User: A proline sits on a strand in the middle of this site, with a tyrosine, a glutamine and an arginine close by. The target is a GreA/GreB family elongation factor from Propionivibrio, and the binder is an 86-residue minibinder.

Target: MQRMVPNKLLTCVSALDKSRLEALIEREFADRALSSSAIKVLHRLRTADLVVQPDDVPRDLVTMNSTVRLVDPIGCEEWELTLVYPEEHDPEENCWSILSTVGAEVFGHRIYQPTRAKRPDSESASWVVADIPFQPEARNWMTM

Starting binder: VSRSERERKARLLERALELAEEVREEFRKVVGKMPPKEYAKLILVFDFLDKYLDRIAESPDPGDLDDLELIEEIFSMWLEKLERAR

Structure prediction before any mutation:
Amino acid sequence: MQRMVPNKLLTCVSALDKSRLEALIEREFADRALSSSAIKVLHRLRTADLVVQPDDVPRDLVTMNSTVRLVDPIGCEEWELTLVYPEEHDPEENCWSILSTVGAEVFGHRIYQPTRAKRPDSESASWVVADIPFQPEARNWMTM
Amino acid sequence: VSRSERERKARLLERALELAEEVREEFRKVVGKMPPKEYAKLILVFDFLDKYLDRIAESPDPGDLDDLELIEEIFSMWLEKLERAR
């Protein structure tokens, strides 16, 4: 029996990211209300169409520790950022915590998908995912 | 998924596809009339969003509403930009 999937976009999360992020959010918000960023992340984790093993992660999916290249669709500026856990948050180095507004927005996006991410020094209202130069789940040997 | 959400997705998708065609037409009109590097960059981003619209069109899931609204905003701004450049 063949599954009928007409090239539709399924939302996806790795089982590893789901486990780690749920634990992170439980820990960080044990004694306080969830931030809007945490709510957004949890919603994406809980409503994903697919939960997959790291080897099965689509190559066009923004995952934890991915480096993502975004483009401003109006001015065509580029913005390269790395999605990190909170202890590695460093906007000066374009490392954005999953719990930051930027990190929570880009997590789980796919190449070509528009985002509402906002770079602090830009007037652009949106950025489009153009590429994922580094995704931990991808096999590095195939890109060399 | 409610019937009203599916109907809203269908309207937003139809609007976005209509705008995409208008943007294609405007790109044709500005060939050679704007700096070549700027034109190439805009075409590339348009191709990204057009491919993403194809993915949305193939999906029955109305969860794409926010993305469709954002694409409409981008295409509308592009139409103004391209019309000024021709």
């Amino acid at each position: 029996m063949q599954r009928m999937v007409p090239n539709k976009l399924l939302t996806c999360v790795s089982a590893l990211d789901k486990s780690r992020l749920e634990a992170l959010i439980e820990r960080e918000f044990a004694d306080r209300a969830l931030s809007s960023s945490a709510i957004k992340v949890l919603h994406r984790l809980r409503t994903a169409d697919l939960v997959v093993q790291p080897d099965d992660v689509p190559r066009d999916l923004v995952t934890m520790n991915s480096t993502v290249r975004l483009v401003d669709p109006i001015g065509c500026e580029e913005w390269e950022l790395t999605l990190v856990y909170p202890e590695e948050h460093d906007p000066e180095e374009n490392c954005w915590s999953i719990l930051s507004t930027v990190g929570a927005e880009v997590f789980g996006h796919r190449i070509y998908q528009p985002t509402r991410a906002k770079r602090p020094d830009s007037e652009s209202a949106s950025w489009v995912v153009a590429d994922i130069p580094f995704q931990p789940e991808a096999r590095n040997w195939m890109t060399m | 998924v409610s019937r009203s959400e599916r109907e809203r997705k269908a309207r937003l998708l139809e609007r976005a596809l209509e705008l995409a065609e208008e943007v294609r037409e405007e790109f044709r009109k500005v060939v050679g009339k704007m700096p070549p590097k700027e034109y190439a960059k805009l075409i590339l981003v348009f191709d990204f969003l057009d491919k993403y619209l194809d993915r949305i069109a193939e999906s029955p899931d109305p969860g794409d509403l926010d993305d469709l609204e954002l694409i409409e905003e981008i295409f509308s701004m592009w139409l103004e930009k391209l019309e000024r450049a021709r």

How do they meet?

Reply: That proline is target Pro114, and the binder's second and third helices lie across it and the largely nonpolar surface extending to target Pro73. All structures and outcomes here are computed predictions, with nothing measured experimentally.

User: Is E58I+L70R tolerated without loss of affinity?

Reply: No, predicted affinity falls sharply. Originally, binder Glu58 touches target Pro6 and Asn7, while binder Leu70 rests against Pro114, Thr115, Arg116 and Ser126. The mutant cannot be placed reliably on the target. Its new arginine may be repelled by Arg116, but either replacement could be responsible. The starting binder remains the current lead.

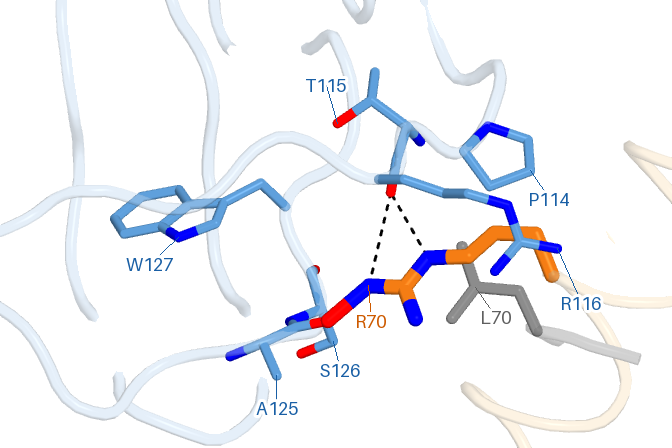
L70R is shown near target Pro114, Thr115 and Arg116, with the old side chain gray, the new one orange and target residues blue. In every panel, a dashed line is a polar contact in that particular model; the text follows the consensus of the predictions, so the two can differ.

User: Would W78F make the binder bind any differently?

Reply: Yes, it is predicted to bind far more strongly. Trp78, on binder helix 3, touches target Pro73 and hydrogen-bonds to its backbone. Phenylalanine gives up that bond but meets both Pro73 and target Ile74, which binder Leu42 now reaches too. The smaller, wholly nonpolar ring probably fits this patch better. This mutant becomes the current lead.

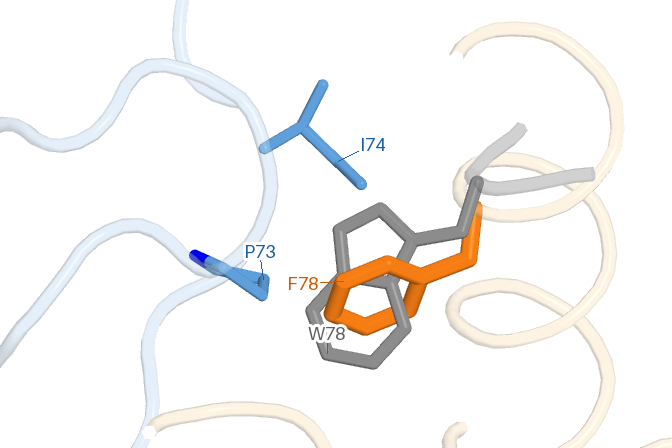
W78F is shown beside target Pro73 and Ile74.

User: Does S59G compromise binding relative to the current lead?

Reply: No, predicted binding roughly matches it. Ser59, in a binder loop, leans on target Lys8, which glycine only grazes, and binder Arg55 loses touch with target Leu9. These contacts seem to matter little, and the replacement is not kept.

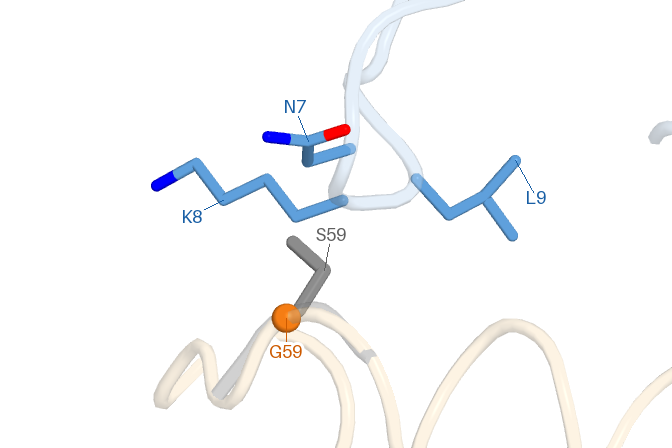
S59G is shown with target Asn7, Lys8 and Leu9.

User: Does I56F+L70S make this a better or a worse binder?

Reply: A far worse one, by prediction, so it is dropped. Binder Ile56 touches target Leu9, whereas phenylalanine finds no stable partner. Ser70 keeps target Pro114 and hydrogen-bonds to Arg116, but lacks leucine's broader packing. The salt bridge from binder Arg55 to target Asp60 also disappears. Lost nonpolar coverage is a plausible cause, though the replacements cannot be judged separately.

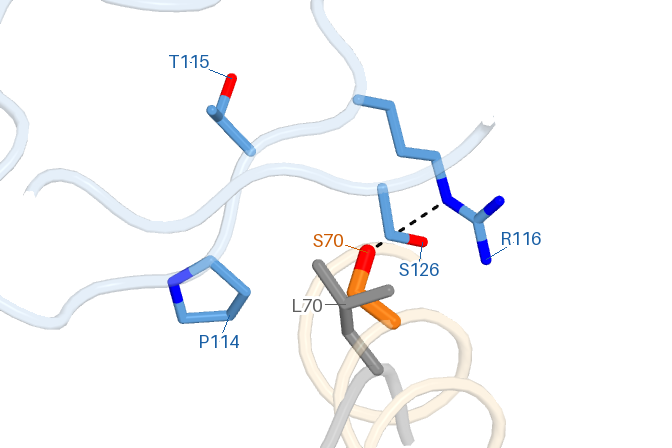
L70S is shown with target Pro114, Thr115, Arg116 and Ser126.

User: Should I prioritize Y52H when choosing which binders to make?

Reply: No, deprioritize it; predicted binding falls steeply. Tyr52, on binder helix 2, nestles among target Leu9, Tyr112, Gln113 and Pro114 and hydrogen-bonds to Gln113. Histidine keeps those neighbours but loses the bond, suggesting that tyrosine's reach and hydroxyl suit this spot. Tyr52 stays.

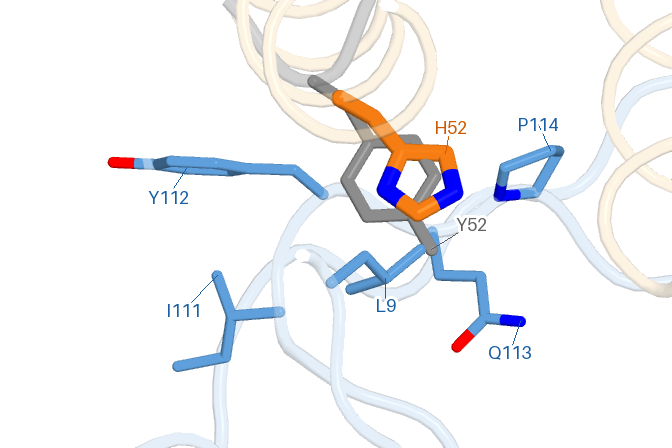
Y52H is shown among target Leu9, Tyr112, Gln113 and Pro114.

User: Is V45A+F48M tolerated without loss of affinity?

Reply: Yes, and predicted affinity even improves. On binder helix 2, Ala45 keeps valine's contact with target Pro73 but gives up Val71 and Val128. Met48 covers target Tyr112, Val128 and Ala130, as phenylalanine does. Binder Ile71 gains contact with Pro114, and binder Lys81 trades packing against target Ile74 for a hydrogen bond to its backbone. Less bulk and more flexibility may let the helices settle, though neither replacement earns the credit alone. Both join W78F in the current lead.

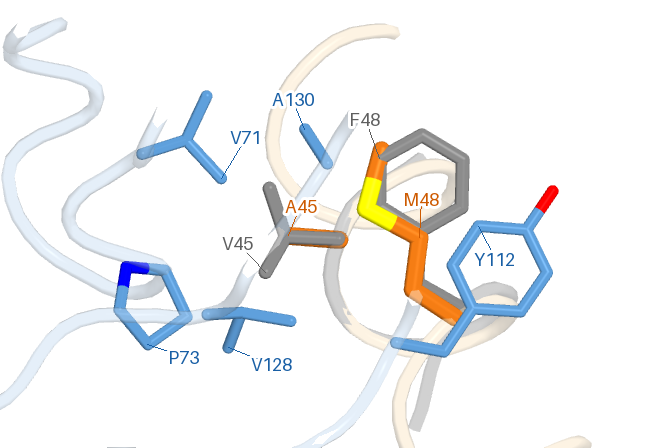
V45A+F48M is shown with target Val71, Pro73, Tyr112, Val128 and Ala130.

User: Would L70E+I71L bind any differently from the current lead?

Reply: Yes, more weakly in the prediction, so it is set aside. Binder Glu70 retains leucine's neighbours and adds a salt bridge to target Arg116, while Leu71 touches Pro114 as isoleucine does. The contacts do not explain the decline, though partly burying a charge could be costly.

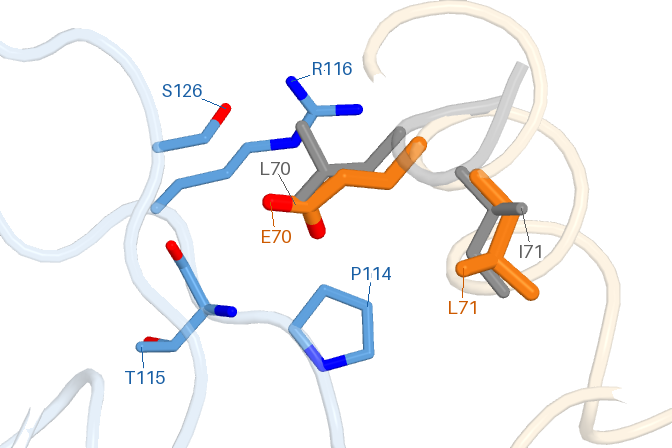
L70E+I71L is shown against target Pro114, Thr115 and Arg116.

User: Does E14G compromise binding?

Reply: No, computed binding is about level. Position 14 lies on binder helix 1, where neither glutamate nor glycine makes lasting contact with the target. The current lead stands.

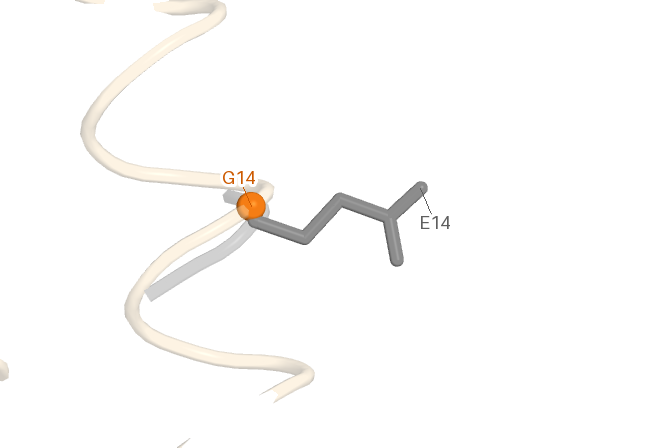
E14G is shown with no target residue near enough to draw.

User: Is the binder better or worse with L70F+E73R?

Reply: It is predicted to be worse. Binder Phe70 keeps leucine's contacts and adds target Ser126, but replacing binder Glu73 removes a salt bridge to target Arg116, and Arg73 finds no regular partner. The charge reversal may be the cost, although the bulkier ring could contribute. Neither is kept.

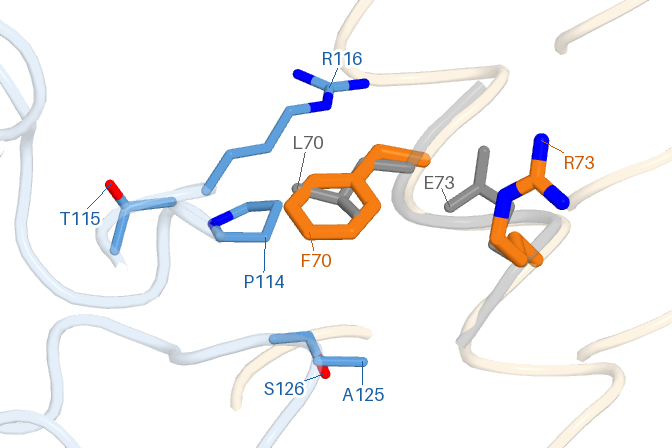
L70F+E73R is shown near target Pro114, Arg116 and Ser126.

User: Should I prioritize E73Q+F78T?

Reply: No, stay with the current lead; expected binding falls. Binder Gln73 loses the bridge to target Arg116, although binder Glu69 forms one instead. Thr78 only brushes target Ile74, where phenylalanine covers both it and Pro73, and binder Leu42 loses target Ile74 and Cys76. Uncovering that nonpolar patch probably hurts, but the two effects are not separated.

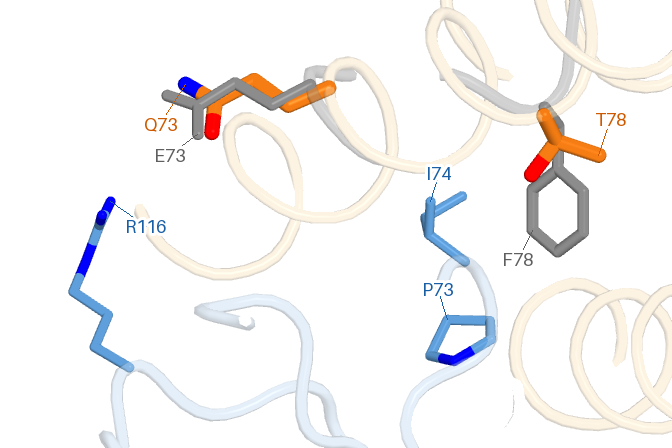
E73Q+F78T is shown with target Pro73, Ile74 and Arg116.

User: Is S59T tolerated?

Reply: Yes, with predicted affinity essentially unchanged. In the current lead, binder Ser59 has no persistent target contact. Threonine hydrogen-bonds to the backbone of target Leu9, while binder Ile71 slips off Pro114. The extra bond brings no net gain, and serine stays.

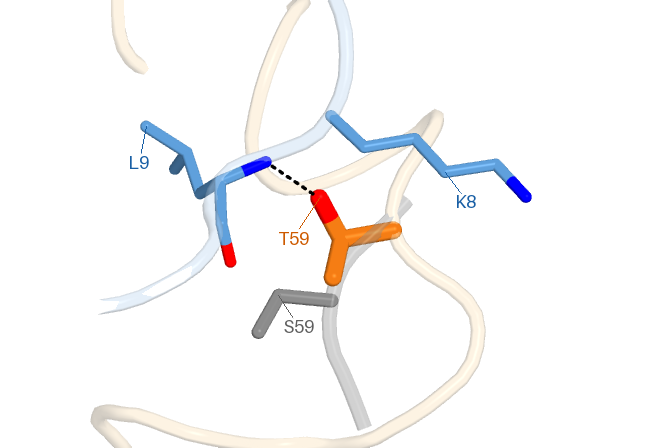
S59T is shown beside target Lys8 and Leu9.

User: Would K51H+D54G change how the binder binds?

Reply: No, modelled binding is much the same. Binder His51 lies against target Tyr112 just as lysine does, and position 54 has no firm contact as either aspartate or glycine. The pair is not carried forward.

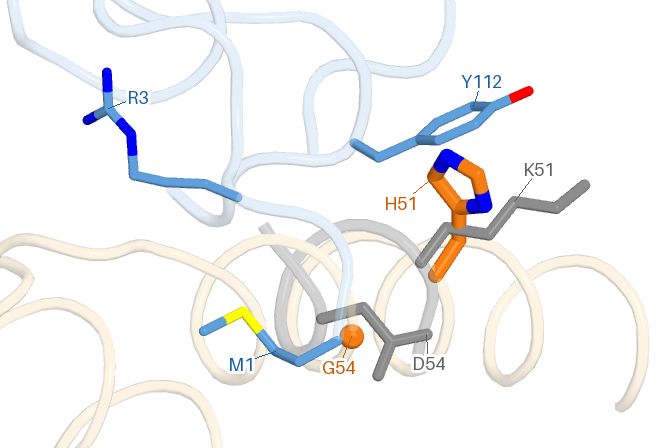
K51H+D54G is shown with target Met1, Arg3 and Tyr112.

User: Does D50N+E69R compromise binding?

Reply: No, it is predicted to match the current lead, which stays. Binder position 50 engages the target in neither form, and Arg69 loses only glutamate's glancing touch on target Arg116. Binder Arg55 gains a hydrogen bond to the backbone of target Ile111, without evident benefit.

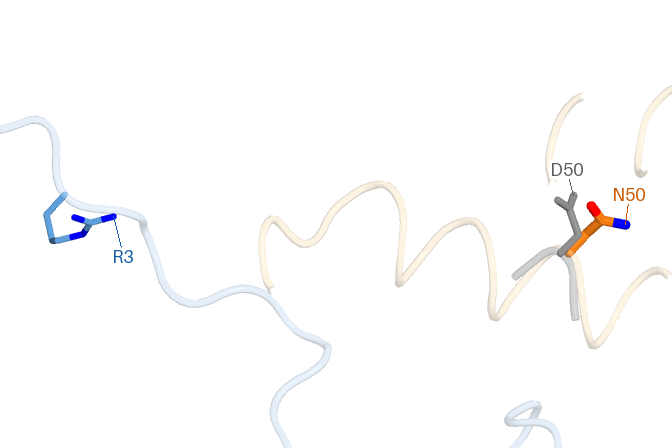
D50N is shown near target Arg3.

User: Does S4A give a better or a worse binder?

Reply: Neither; predicted binding stays comparable. On binder helix 1, neither serine nor alanine holds on to the target. Binder Ile71 loses its Pro114 contact at no apparent cost. The current lead is unchanged.

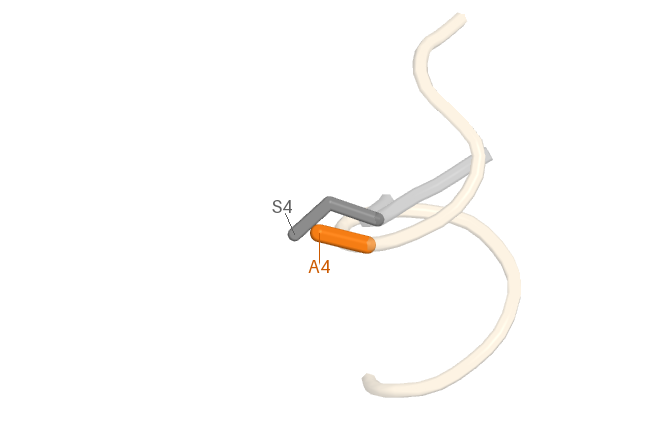
S4A is shown with no target residue within drawing range.

User: Should I prioritize I71V?

Reply: No, predicted binding falls, so isoleucine stays. Binder Ile71 reaches target Pro114, which the shorter valine scarcely meets. That contact vanishes harmlessly in other mutants, however, so it is an incomplete explanation. Isoleucine's extra carbon may also support packing between the binder's helices.

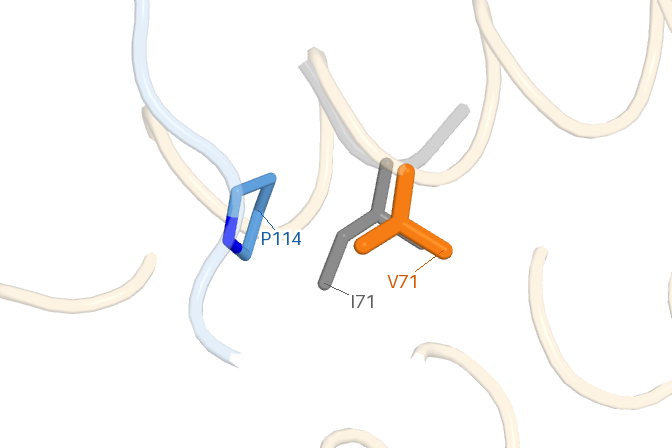
I71V is shown beside target Pro114.

User: Is D50V+D54G tolerated without loss of affinity?

Reply: Yes, computed affinity is about the same. Neither binder position has a stable target contact before or after. Small gains elsewhere, including binder Met77 meeting target Ala125, bring no clear advantage, and the pair is not adopted.

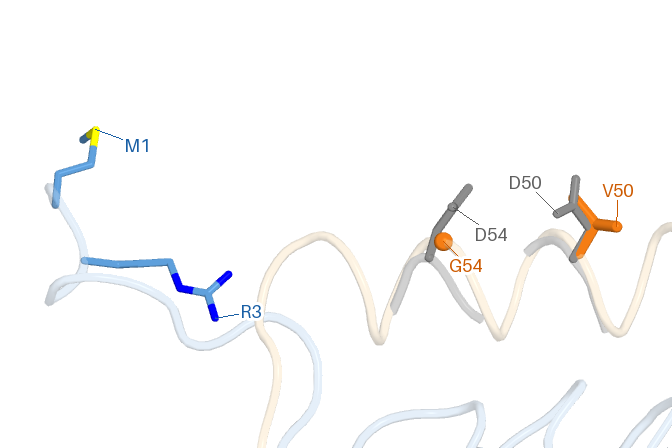
D50V+D54G is shown near target Met1 and Arg3.

User: Which design is best overall?

Reply: The one carrying V45A+F48M+W78F, which has a confidently modelled interface and is predicted to bind far better than the starting binder.

Its sequence: VSRSERERKARLLERALELAEEVREEFRKVVGKMPPKEYAKLILAFDMLDKYLDRIAESPDPGDLDDLELIEEIFSMFLEKLERAR

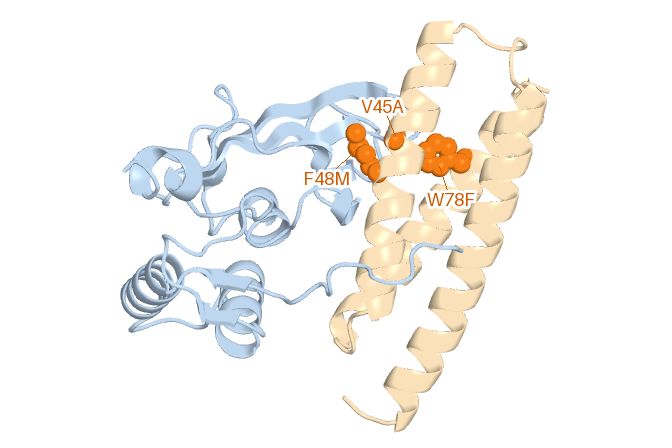
The whole complex is shown with the target pale blue, the binder pale orange and the side chains of V45A+F48M+W78F as orange spheres.

User: What does this target want from a binder?

Reply: The predictions favor a closely fitted, mostly nonpolar face on helices 2 and 3. The clearest evidence comes from single replacements: binder position 52 prefers tyrosine, bonded to target Gln113, over histidine; position 78 prefers phenylalanine, against target Pro73 and Ile74, over tryptophan; and position 71 prefers isoleucine, near Pro114, over valine.

Paired replacements give less certain guidance. Small Ala45 and flexible Met48 are favored together on the binder. So is keeping Leu70 against target Pro114 through Arg116, and an acidic Glu73 opposite Arg116, since every mutant altering either fares worse, though always with another replacement present.

The predictions argue against charged, small polar or bulky residues at binder position 70, a small polar residue at 78, and assuming that an added hydrogen bond or salt bridge must help. The replacements tried on helix 1 and at binder positions 50, 51, 54, 59 and 69 make little predicted difference.